# Side-chain changes in a nanobody against an HD domain-containing protein

A tryptophan on a loop between two helices is the landmark of this site on an HD domain-containing protein from Clupeocephala. Aromatic and charged side chains on the helices surround it, and the binder is a 124-residue nanobody (VHH). Every structure and binding effect described here is computed, not measured.

Target sequence: MKRLQVEHAPHCSHEAKLVKLADKLYNLRDLNRCTPVGWTAERVQDYFIWASEVVKGLRGTNPALEEKLDQLFQQRNVHI

Starting nanobody: QVQLVESGGSLVQPGGSLRLSCAASGRTDSLNTMGWFRQAPGKEREFVAAILLPLGFTNYADSAKGRFTLSRDNTKNTVYLQMNSLKPDDTAVYYCAASRSIRGVGDESRVDYWGQGTQVTVSS

Predicted complex (target, then binder):
């Protein structure tokens, strides 16, 4: 499951890539707003790192969404 | 569209073990969480356990901690609930649940898809 999204991201349609970017933005913003019950700071960081790997496969799809995602990654010291 | 199919519900004796399965099919690449709820007769449906599919993070209700283990098969979009040390109070219909949200299965209002349920009965 973890690697499936990373491996599939570059091979889906442009419209699917847009949806995937929007989904990641939504979940990362939600994670910043309120830590899920039972999550540690390490789990939060691991999710951000994983999301950045998925987004690498989606580059070139929508600069505005990608910029917003990059700001979130940089805030968490995640390399983009 | 995602379909969830549960299996493995059975009659077991107190102290026994049982493994439930939930297979997801359809557009499963958008799912972030899967897990289980249960509903005993005359009671509200309650959270049992959830797993974050990308990273395998699990969360359990207090009633399940130490006795139940939620796991997944990364290749088949299937999650398993291993239930040990079963008690009569665990008797319920167990429902598989899935969501696109990272909070979804832990928050019933964010569940996007439900299975049909599988009956677990713990009795002498």
């Amino acid at each position: 499951m973890k690697r499936l999204q990373v491996e599939h991201a570059p091979h889906c349609s442009h419209e699917a890539k847009l949806v995937k970017l929007a989904d990641k933005l939504y979940n990362l913003r939600d994670l910043n707003r309120c830590t899920p019950v039972g999550w540690t700071a390490e789990r939060v960081q691991d999710y951000f790192i994983w999301a950045s790997e998925v987004v690498k496969g989606l580059r070139g799809t929508n600069p505005a969404l990608e910029e917003k995602l990059d700001q979130l990654f940089q805030q968490r010291n995640v390399h983009i | 569209q995602v379909q969830l199919v549960e299996s493995g519900g059975s009659l077991v004796q107190p102290g026994g073990s049982l493994r439930l399965s939930c297979a997801a099919s359809g557009r499963t690449d958008s799912l972030n969480t899967m897990g289980w709820f249960r509903q005993a007769p005359g009671k509200e449906r309650e959270f049992v356990a959830a797993i974050l599919l990308p990273l395998g993070f699990t969360n359990y209700a207090d009633s399940a901690k130490g006795r139940f283990t939620l796991s997944r098969d990364n290749t088949k979009n299937t999650v398993y609930l291993q239930m040990n040390s079963l008690k009569p109070d665990d008797t319920a219909v167990y429902y598989c649940a899935a969501s696109r949200s990272i909070r979804g299965v832990g928050d019933e209002s964010r569940v996007d898809y439900w299975g049909q349920g599988t009956q677990v009965t713990v009795s002498s």

Numbering runs sequentially along each chain, without an antibody scheme. All changes are to the binder, and each variant is built on and compared with the incumbent, the best design so far.

## The CDR loops along the site

The first variant is Ile102Leu in CDR3, where isoleucine rests against target Asn27, Leu31 and Tyr47. Predicted binding is essentially unchanged, so the starting design remains the incumbent. Leucine keeps all three partners and adds a backbone hydrogen bond to Asn27, suggesting that either isomer suits this setting.

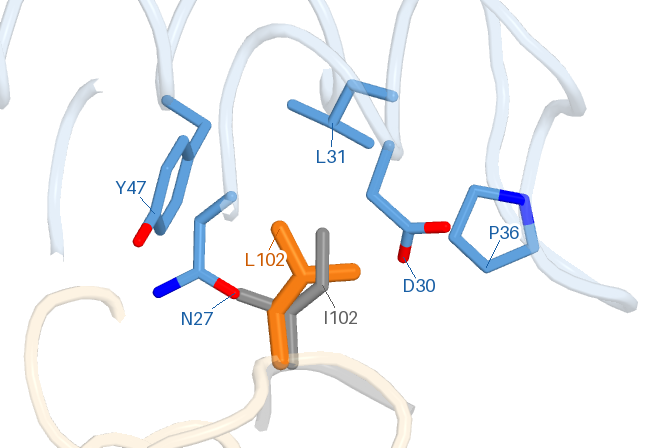
Ile102Leu near target Asn27, Leu31 and Tyr47, with the old side chain in gray, the new one in orange and target residues in blue. Throughout, dashed lines are the polar contacts of just the one model drawn; some don't hold up in repeat predictions, and the text doesn't count them.

Leu55Pro replaces a CDR2 leucine that contacts target Lys2, Asp46, Tyr47 and Trp50. This variant is expected to be a weaker binder and is set aside. No reliable pose emerges; proline has less reach and, following binder Pro54, may overconstrain the loop.

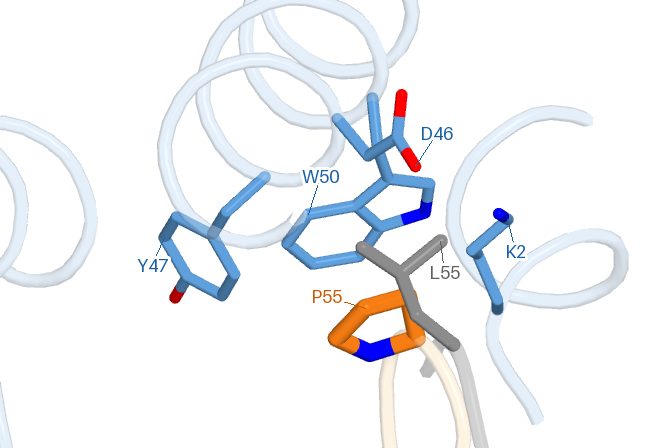
Leu55Pro with target Lys2, Asp46, Tyr47 and Trp50.

In CDR1, Leu31Ile alters a binder residue that only grazes target Gln5. The score finds little difference, and the incumbent stays. Isoleucine makes no consistent contact, as befits a peripheral position.

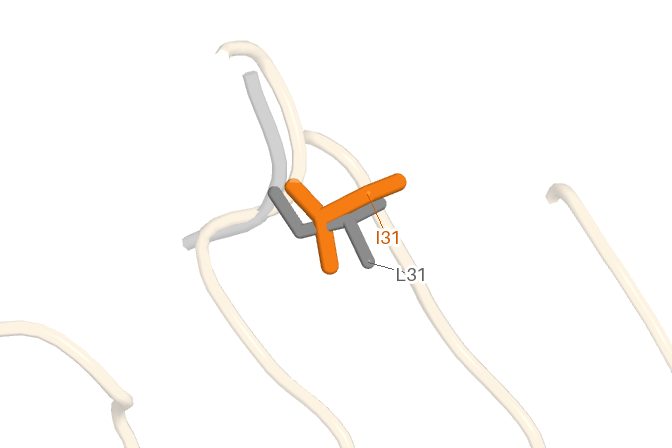
Leu31Ile, with no target residue near enough to be drawn.

Leu55Ile + Phe57His changes both the leucine beside target Tyr47 and Trp50 and a CDR2 phenylalanine lying on target Trp39 and Arg43. By the model, the pair is far less likely to bind, and neither is kept. The complex cannot be placed with confidence. Branching near the backbone at 55 or a more polar ring at 57 could be responsible.

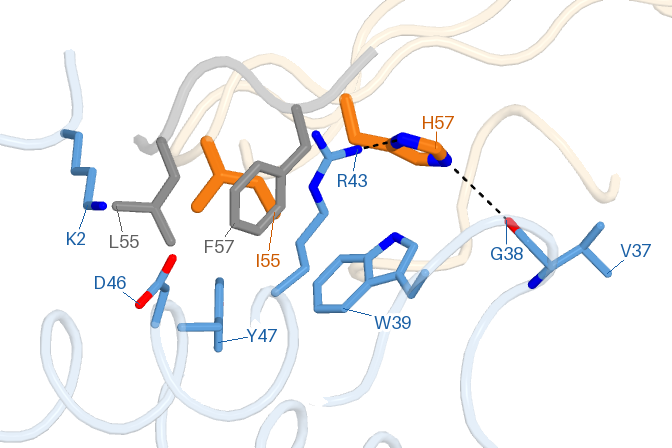
Leu55Ile + Phe57His near target Trp39, Arg43, Asp46 and Tyr47.

Arg103Phe removes a CDR3 arginine that forms a salt bridge with target Asp30, hydrogen-bonds to the backbone of Asp30 and Cys34, and touches Cys34 and Pro36 while lying near the like charge of Arg33. Expected binding is about the same, leaving the incumbent in place. The ring covers target Asp30, Cys34, Thr35 and Pro36. Packing and relief from repulsion may offset the lost polar bonds.

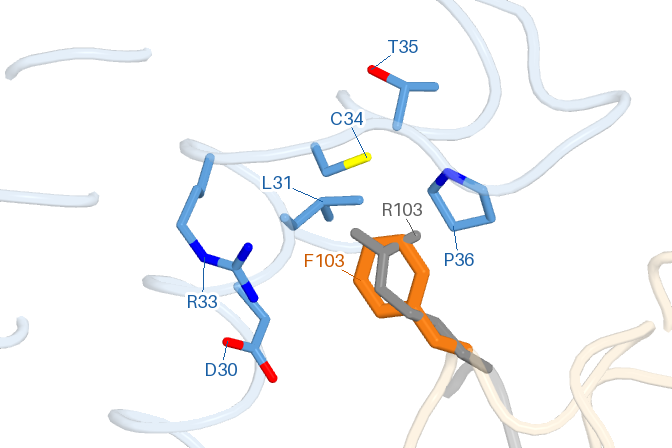
Arg103Phe beside target Asp30, Arg33, Cys34, Thr35 and Pro36.

Ser101Asp puts a charge on a CDR3 residue that brushes target Asn27. The variant is level with the incumbent by the score and is not adopted. Aspartate hydrogen-bonds to target Tyr26 but sits near the negative Asp30, and the two effects plausibly cancel.

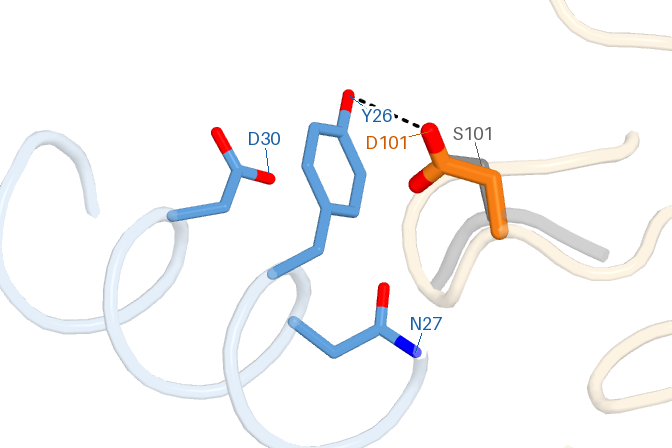
Ser101Asp with target Tyr26, Asn27 and Asp30.

Pro54Leu exchanges a CDR2 proline that leans on target Trp50 and shares a backbone hydrogen bond with target Lys2. A much weaker binder is expected, and proline stays. The model offers no dependable pose, perhaps because the proline ring holds the loop in the shape that fits.

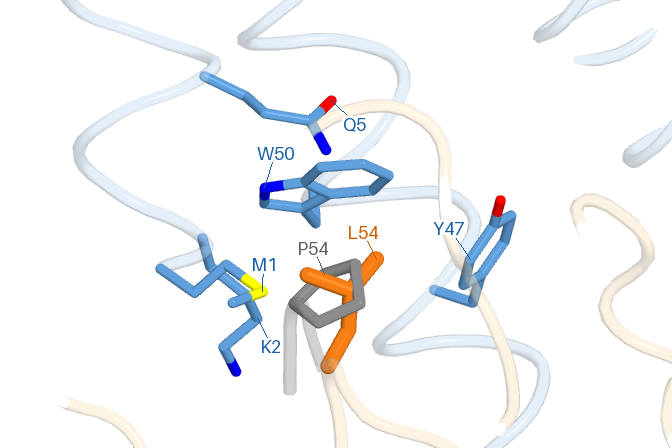
Pro54Leu near target Lys2, Tyr47 and Trp50.

Ile102Gly deletes the side chain that meets target Asn27, Leu31 and Tyr47. The model rates this variant less likely to bind, so it is dropped. Its placement is uncertain, but glycine would be expected to leave a hydrophobic gap and loosen CDR3.

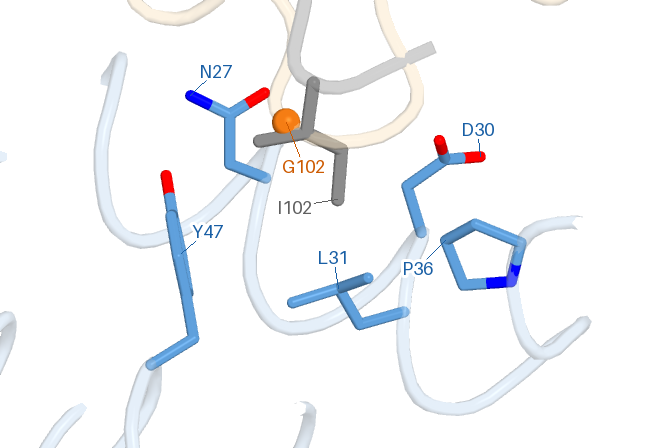
Ile102Gly with target Asn27, Leu31 and Tyr47.

Arg103Ile again replaces the arginine paired with target Asp30. It is neither superior nor inferior by the score, and the incumbent stands. Isoleucine contacts target Asp30, Cys34 and Pro36. Elsewhere, binder Asn59 gains a hydrogen bond to the backbone of target Val37, while the salt bridge from binder Asp29 to target Lys20 and the contact of binder Leu55 with target Asp46 lapse. Position 103 appears not to need a charge.

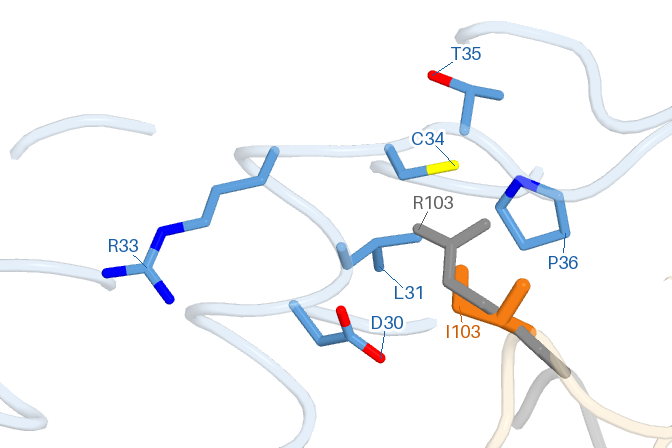
Arg103Ile beside target Asp30, Cys34 and Pro36.

Asp29Ser removes the CDR1 carboxylate that pairs with target Lys20. Predicted binding hardly moves, and aspartate is retained. Serine merely skims target Gln5, so the salt bridge probably contributes little, as is common for exposed ion pairs.

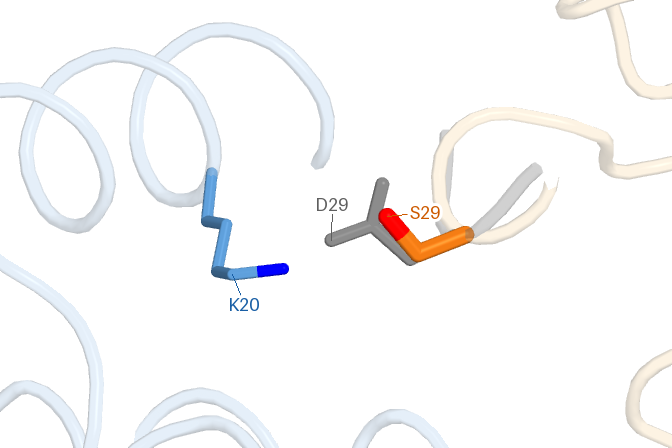
Asp29Ser with target Lys20.

## CDR2 and CDR1 around the aromatic cluster

Phe57Thr substitutes a small polar side chain for the ring on target Trp39 and Arg43. The variant is about as likely to bind, by the model, and does not displace the incumbent. Threonine leaves Trp39 but touches and hydrogen-bonds to Arg43, which may compensate. Binder Pro54 also reaches target Tyr47, while binder Leu55 loses target Trp50.

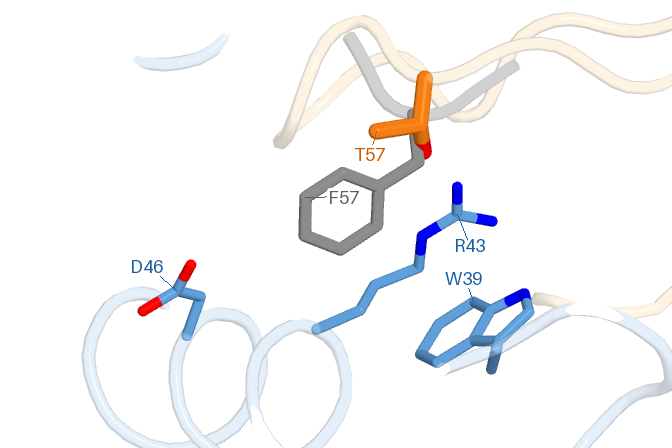
Phe57Thr near target Trp39, Arg43 and Asp46.

Leu52Tyr enlarges a CDR2 residue seated against target Trp39 and Tyr47. The result is inferior by the score, and leucine stays. With no trustworthy pose to inspect, one can only infer that a rigid phenol fits these rings less well than leucine does.

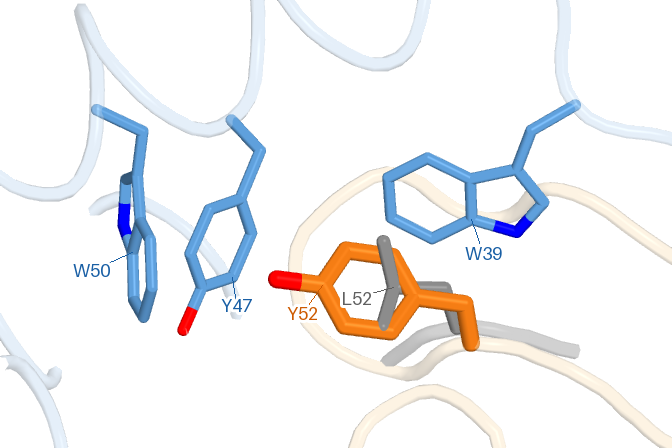
Leu52Tyr with target Trp39, Tyr47 and Trp50.

Asn32Glu lengthens and charges a CDR1 residue in only glancing contact with target Gln5, Asn27, Tyr47 and Trp50. This variant is expected to be a stronger binder and becomes the incumbent. Glutamate forms a salt bridge with target Lys24 and a hydrogen bond with Tyr47. Its extra reach seems to bring a carboxylate to two well-placed partners.

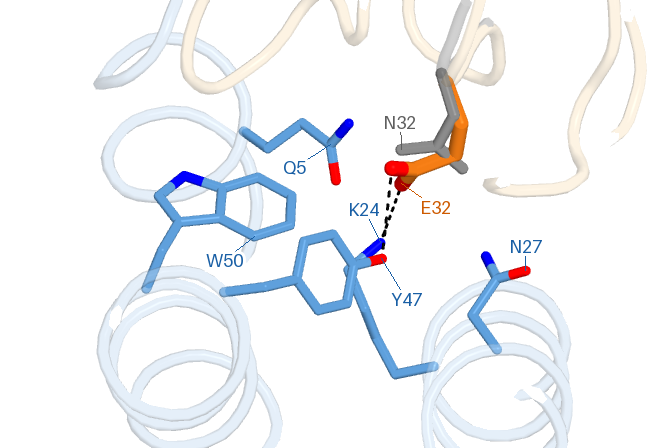
Asn32Glu among target Lys24, Asn27, Tyr47 and Trp50.

## CDR3 and CDR2 on either side of the target loop

Phe57Trp + Arg103Leu changes the ring on target Trp39 and Arg43 together with the arginine bonded to target Asp30 and Cys34. The combination is superior by the score, and both changes are carried forward. Tryptophan keeps the old partners and extends to target Asp46 and Tyr47. Leucine lies on target Asp30, Cys34 and Pro36 without bringing a positive charge near Arg33, and binder Ser101 now hydrogen-bonds to Asp30. Broader packing is a plausible cause, but neither change is tested alone.

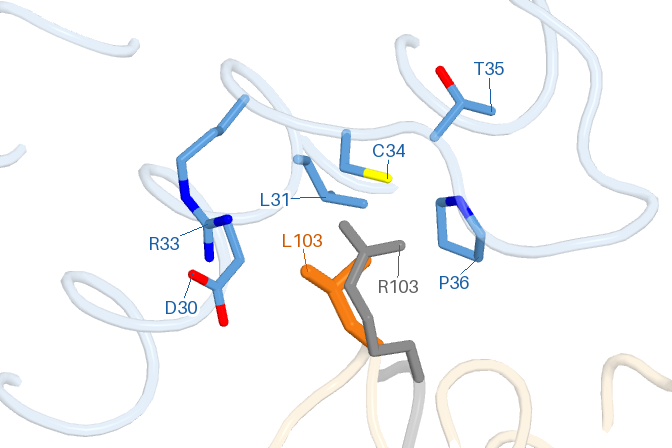
Arg103Leu with target Asp30, Arg33, Cys34 and Pro36.

Ile102Leu is now made in this incumbent, where isoleucine contacts target Asn27, Leu31, Trp39 and Tyr47 and hydrogen-bonds to Asn27 through its backbone. By the model, the variant is far more likely to bind, and it becomes the incumbent. Leucine trades Asn27 for target Pro36 and keeps the other three. Binder Asn59 meets target Trp39, and the backbones of binder Gly104 and Arg100 bond to target Val37 and Asn27, respectively, although binder Glu32 loses Asn27 and binder Leu55 loses Tyr47. CDR3 appears to settle against the target loop. Since the same change was neutral earlier, its benefit probably depends on one or more of the intervening changes.

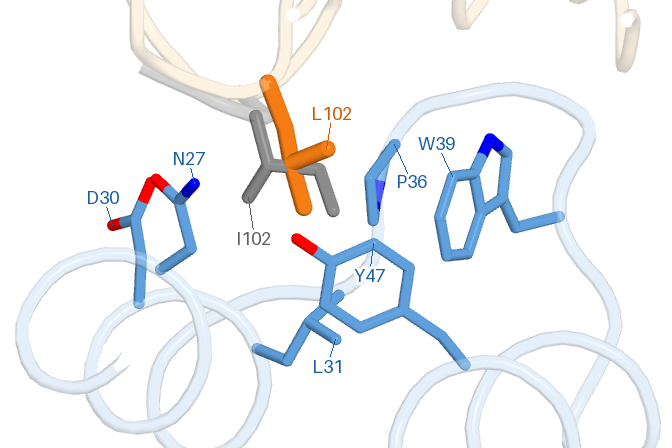
Ile102Leu with target Leu31, Pro36, Trp39 and Tyr47.

Arg110Asn replaces a CDR3 arginine that now lies against target Asp30 and forms a salt bridge with it, despite the nearby Arg33. The variant is expected to be a much weaker binder and is discarded. Asparagine finds no lasting partner. Binder Gly104 and framework Phe47 lose target Val37, and binder Asn59 loses target Trp39. The salt bridge may therefore help hold the whole arrangement, particularly with arginine gone from 103.

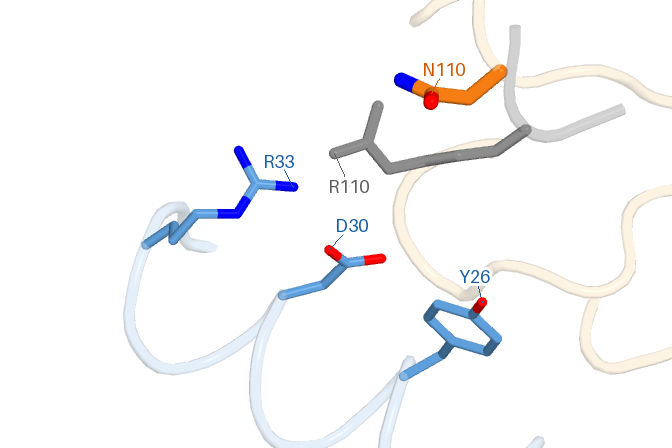
Arg110Asn near target Tyr26, Asp30 and Arg33.

## CDR2 against the aromatic helix

Leu52Tyr + Leu55Phe puts rings in place of two leucines, the first on target Trp39 and Tyr47, the second now on Trp50 alone. The pair is far inferior by the score and is not kept. Tyrosine retains only Trp39, while phenylalanine spreads over target Lys2, Asp46, Tyr47 and Trp50. Binder Trp57 loses Asp46 and Tyr47, and binder Phe47 loses target Val37. Crowding is likely, though the two changes cannot be separated here.

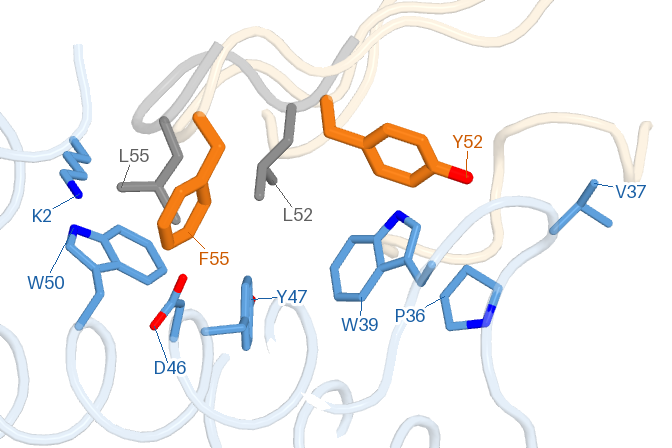
Leu52Tyr + Leu55Phe with target Trp39, Asp46, Tyr47 and Trp50.

Leu55Trp enlarges only the leucine touching target Trp50. Binding is predicted to be much weaker, and the incumbent holds. Tryptophan reaches target Lys2, Asp46, Tyr47 and Trp50, but binder Trp57 again gives up Asp46 and Tyr47, and binder Phe47 leaves target Val37. A large ring at 55 seems to compete with Trp57 for the same surface.

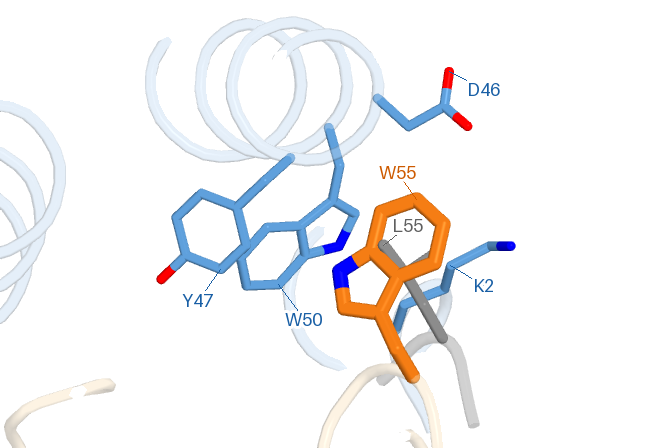
Leu55Trp against target Lys2, Asp46, Tyr47 and Trp50.

Leu52Tyr + Ser101Val changes the leucine on target Trp39 and Tyr47 and a serine that lightly touches target Tyr26 and Asn27. The model finds this variant far less likely to bind, and it is rejected. Tyrosine leaves Trp39 for Trp50 and hydrogen-bonds to Tyr47, while valine rests on Tyr26. Binder Glu32 loses its bond to target Tyr47, binder Arg100 its bond to target Asn27, and binder Leu102 its contact with target Pro36. Tyrosine is suspect, having been unfavorable alone, but valine may contribute.

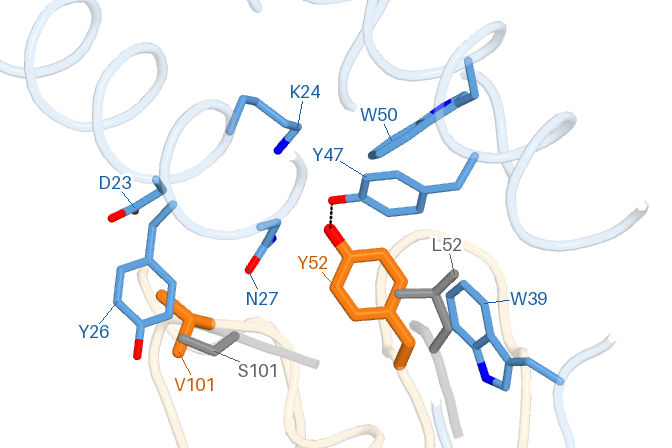
Leu52Tyr + Ser101Val near target Tyr26, Asn27, Trp39, Tyr47 and Trp50.

## The resulting interface

The best design carries Asn32Glu + Phe57Trp + Ile102Leu + Arg103Leu. It is expected to be a much stronger binder than the starting nanobody, and its interface is modelled with confidence.

Final sequence: QVQLVESGGSLVQPGGSLRLSCAASGRTDSLETMGWFRQAPGKEREFVAAILLPLGWTNYADSAKGRFTLSRDNTKNTVYLQMNSLKPDDTAVYYCAASRSLLGVGDESRVDYWGQGTQVTVSS

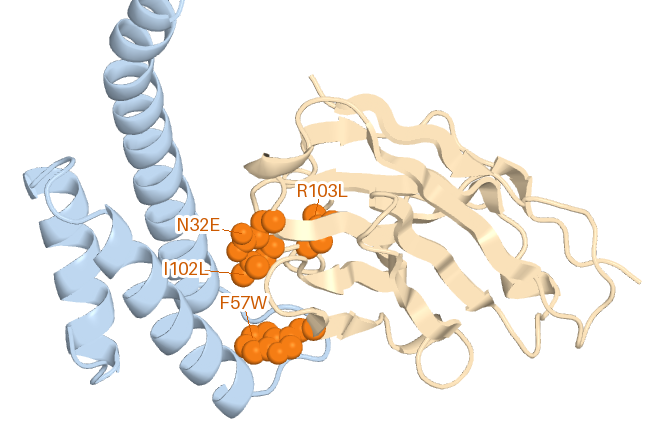
The whole final complex, with the target in pale blue, the binder in pale orange and the side chains that differ from the start as orange spheres.

The predictions favor a closely fitted hydrophobic center. Binder Leu102 sits among target Leu31, Pro36, Trp39 and Tyr47, Leu52 meets Trp39 and Tyr47, and Pro54 and Leu55 cover target Trp50. Tryptophan at binder position 57 spans target Trp39, Arg43, Asp46 and Tyr47, and position 103 accepts hydrophobic side chains, although Trp57 and Leu103 are favored only as a pair.

Around this center, the model favors glutamate at 32 for target Lys24 and Tyr47, and arginine at 110 for target Asp30. Binder Arg100 also pairs with target Asp23, and binder Asn59 and Gly104 bond to the backbone of target Val37, though these positions are not varied. Binder positions 29 and 31 appear to matter little.

The predictions argue against tyrosine at 52, leucine at 54, proline or a large ring at 55, glycine at 102 and asparagine at 110. Added contacts tend to be unfavorable here when they come at the expense of a neighbor's, and a change that is neutral in one design can merit another try once its surroundings differ.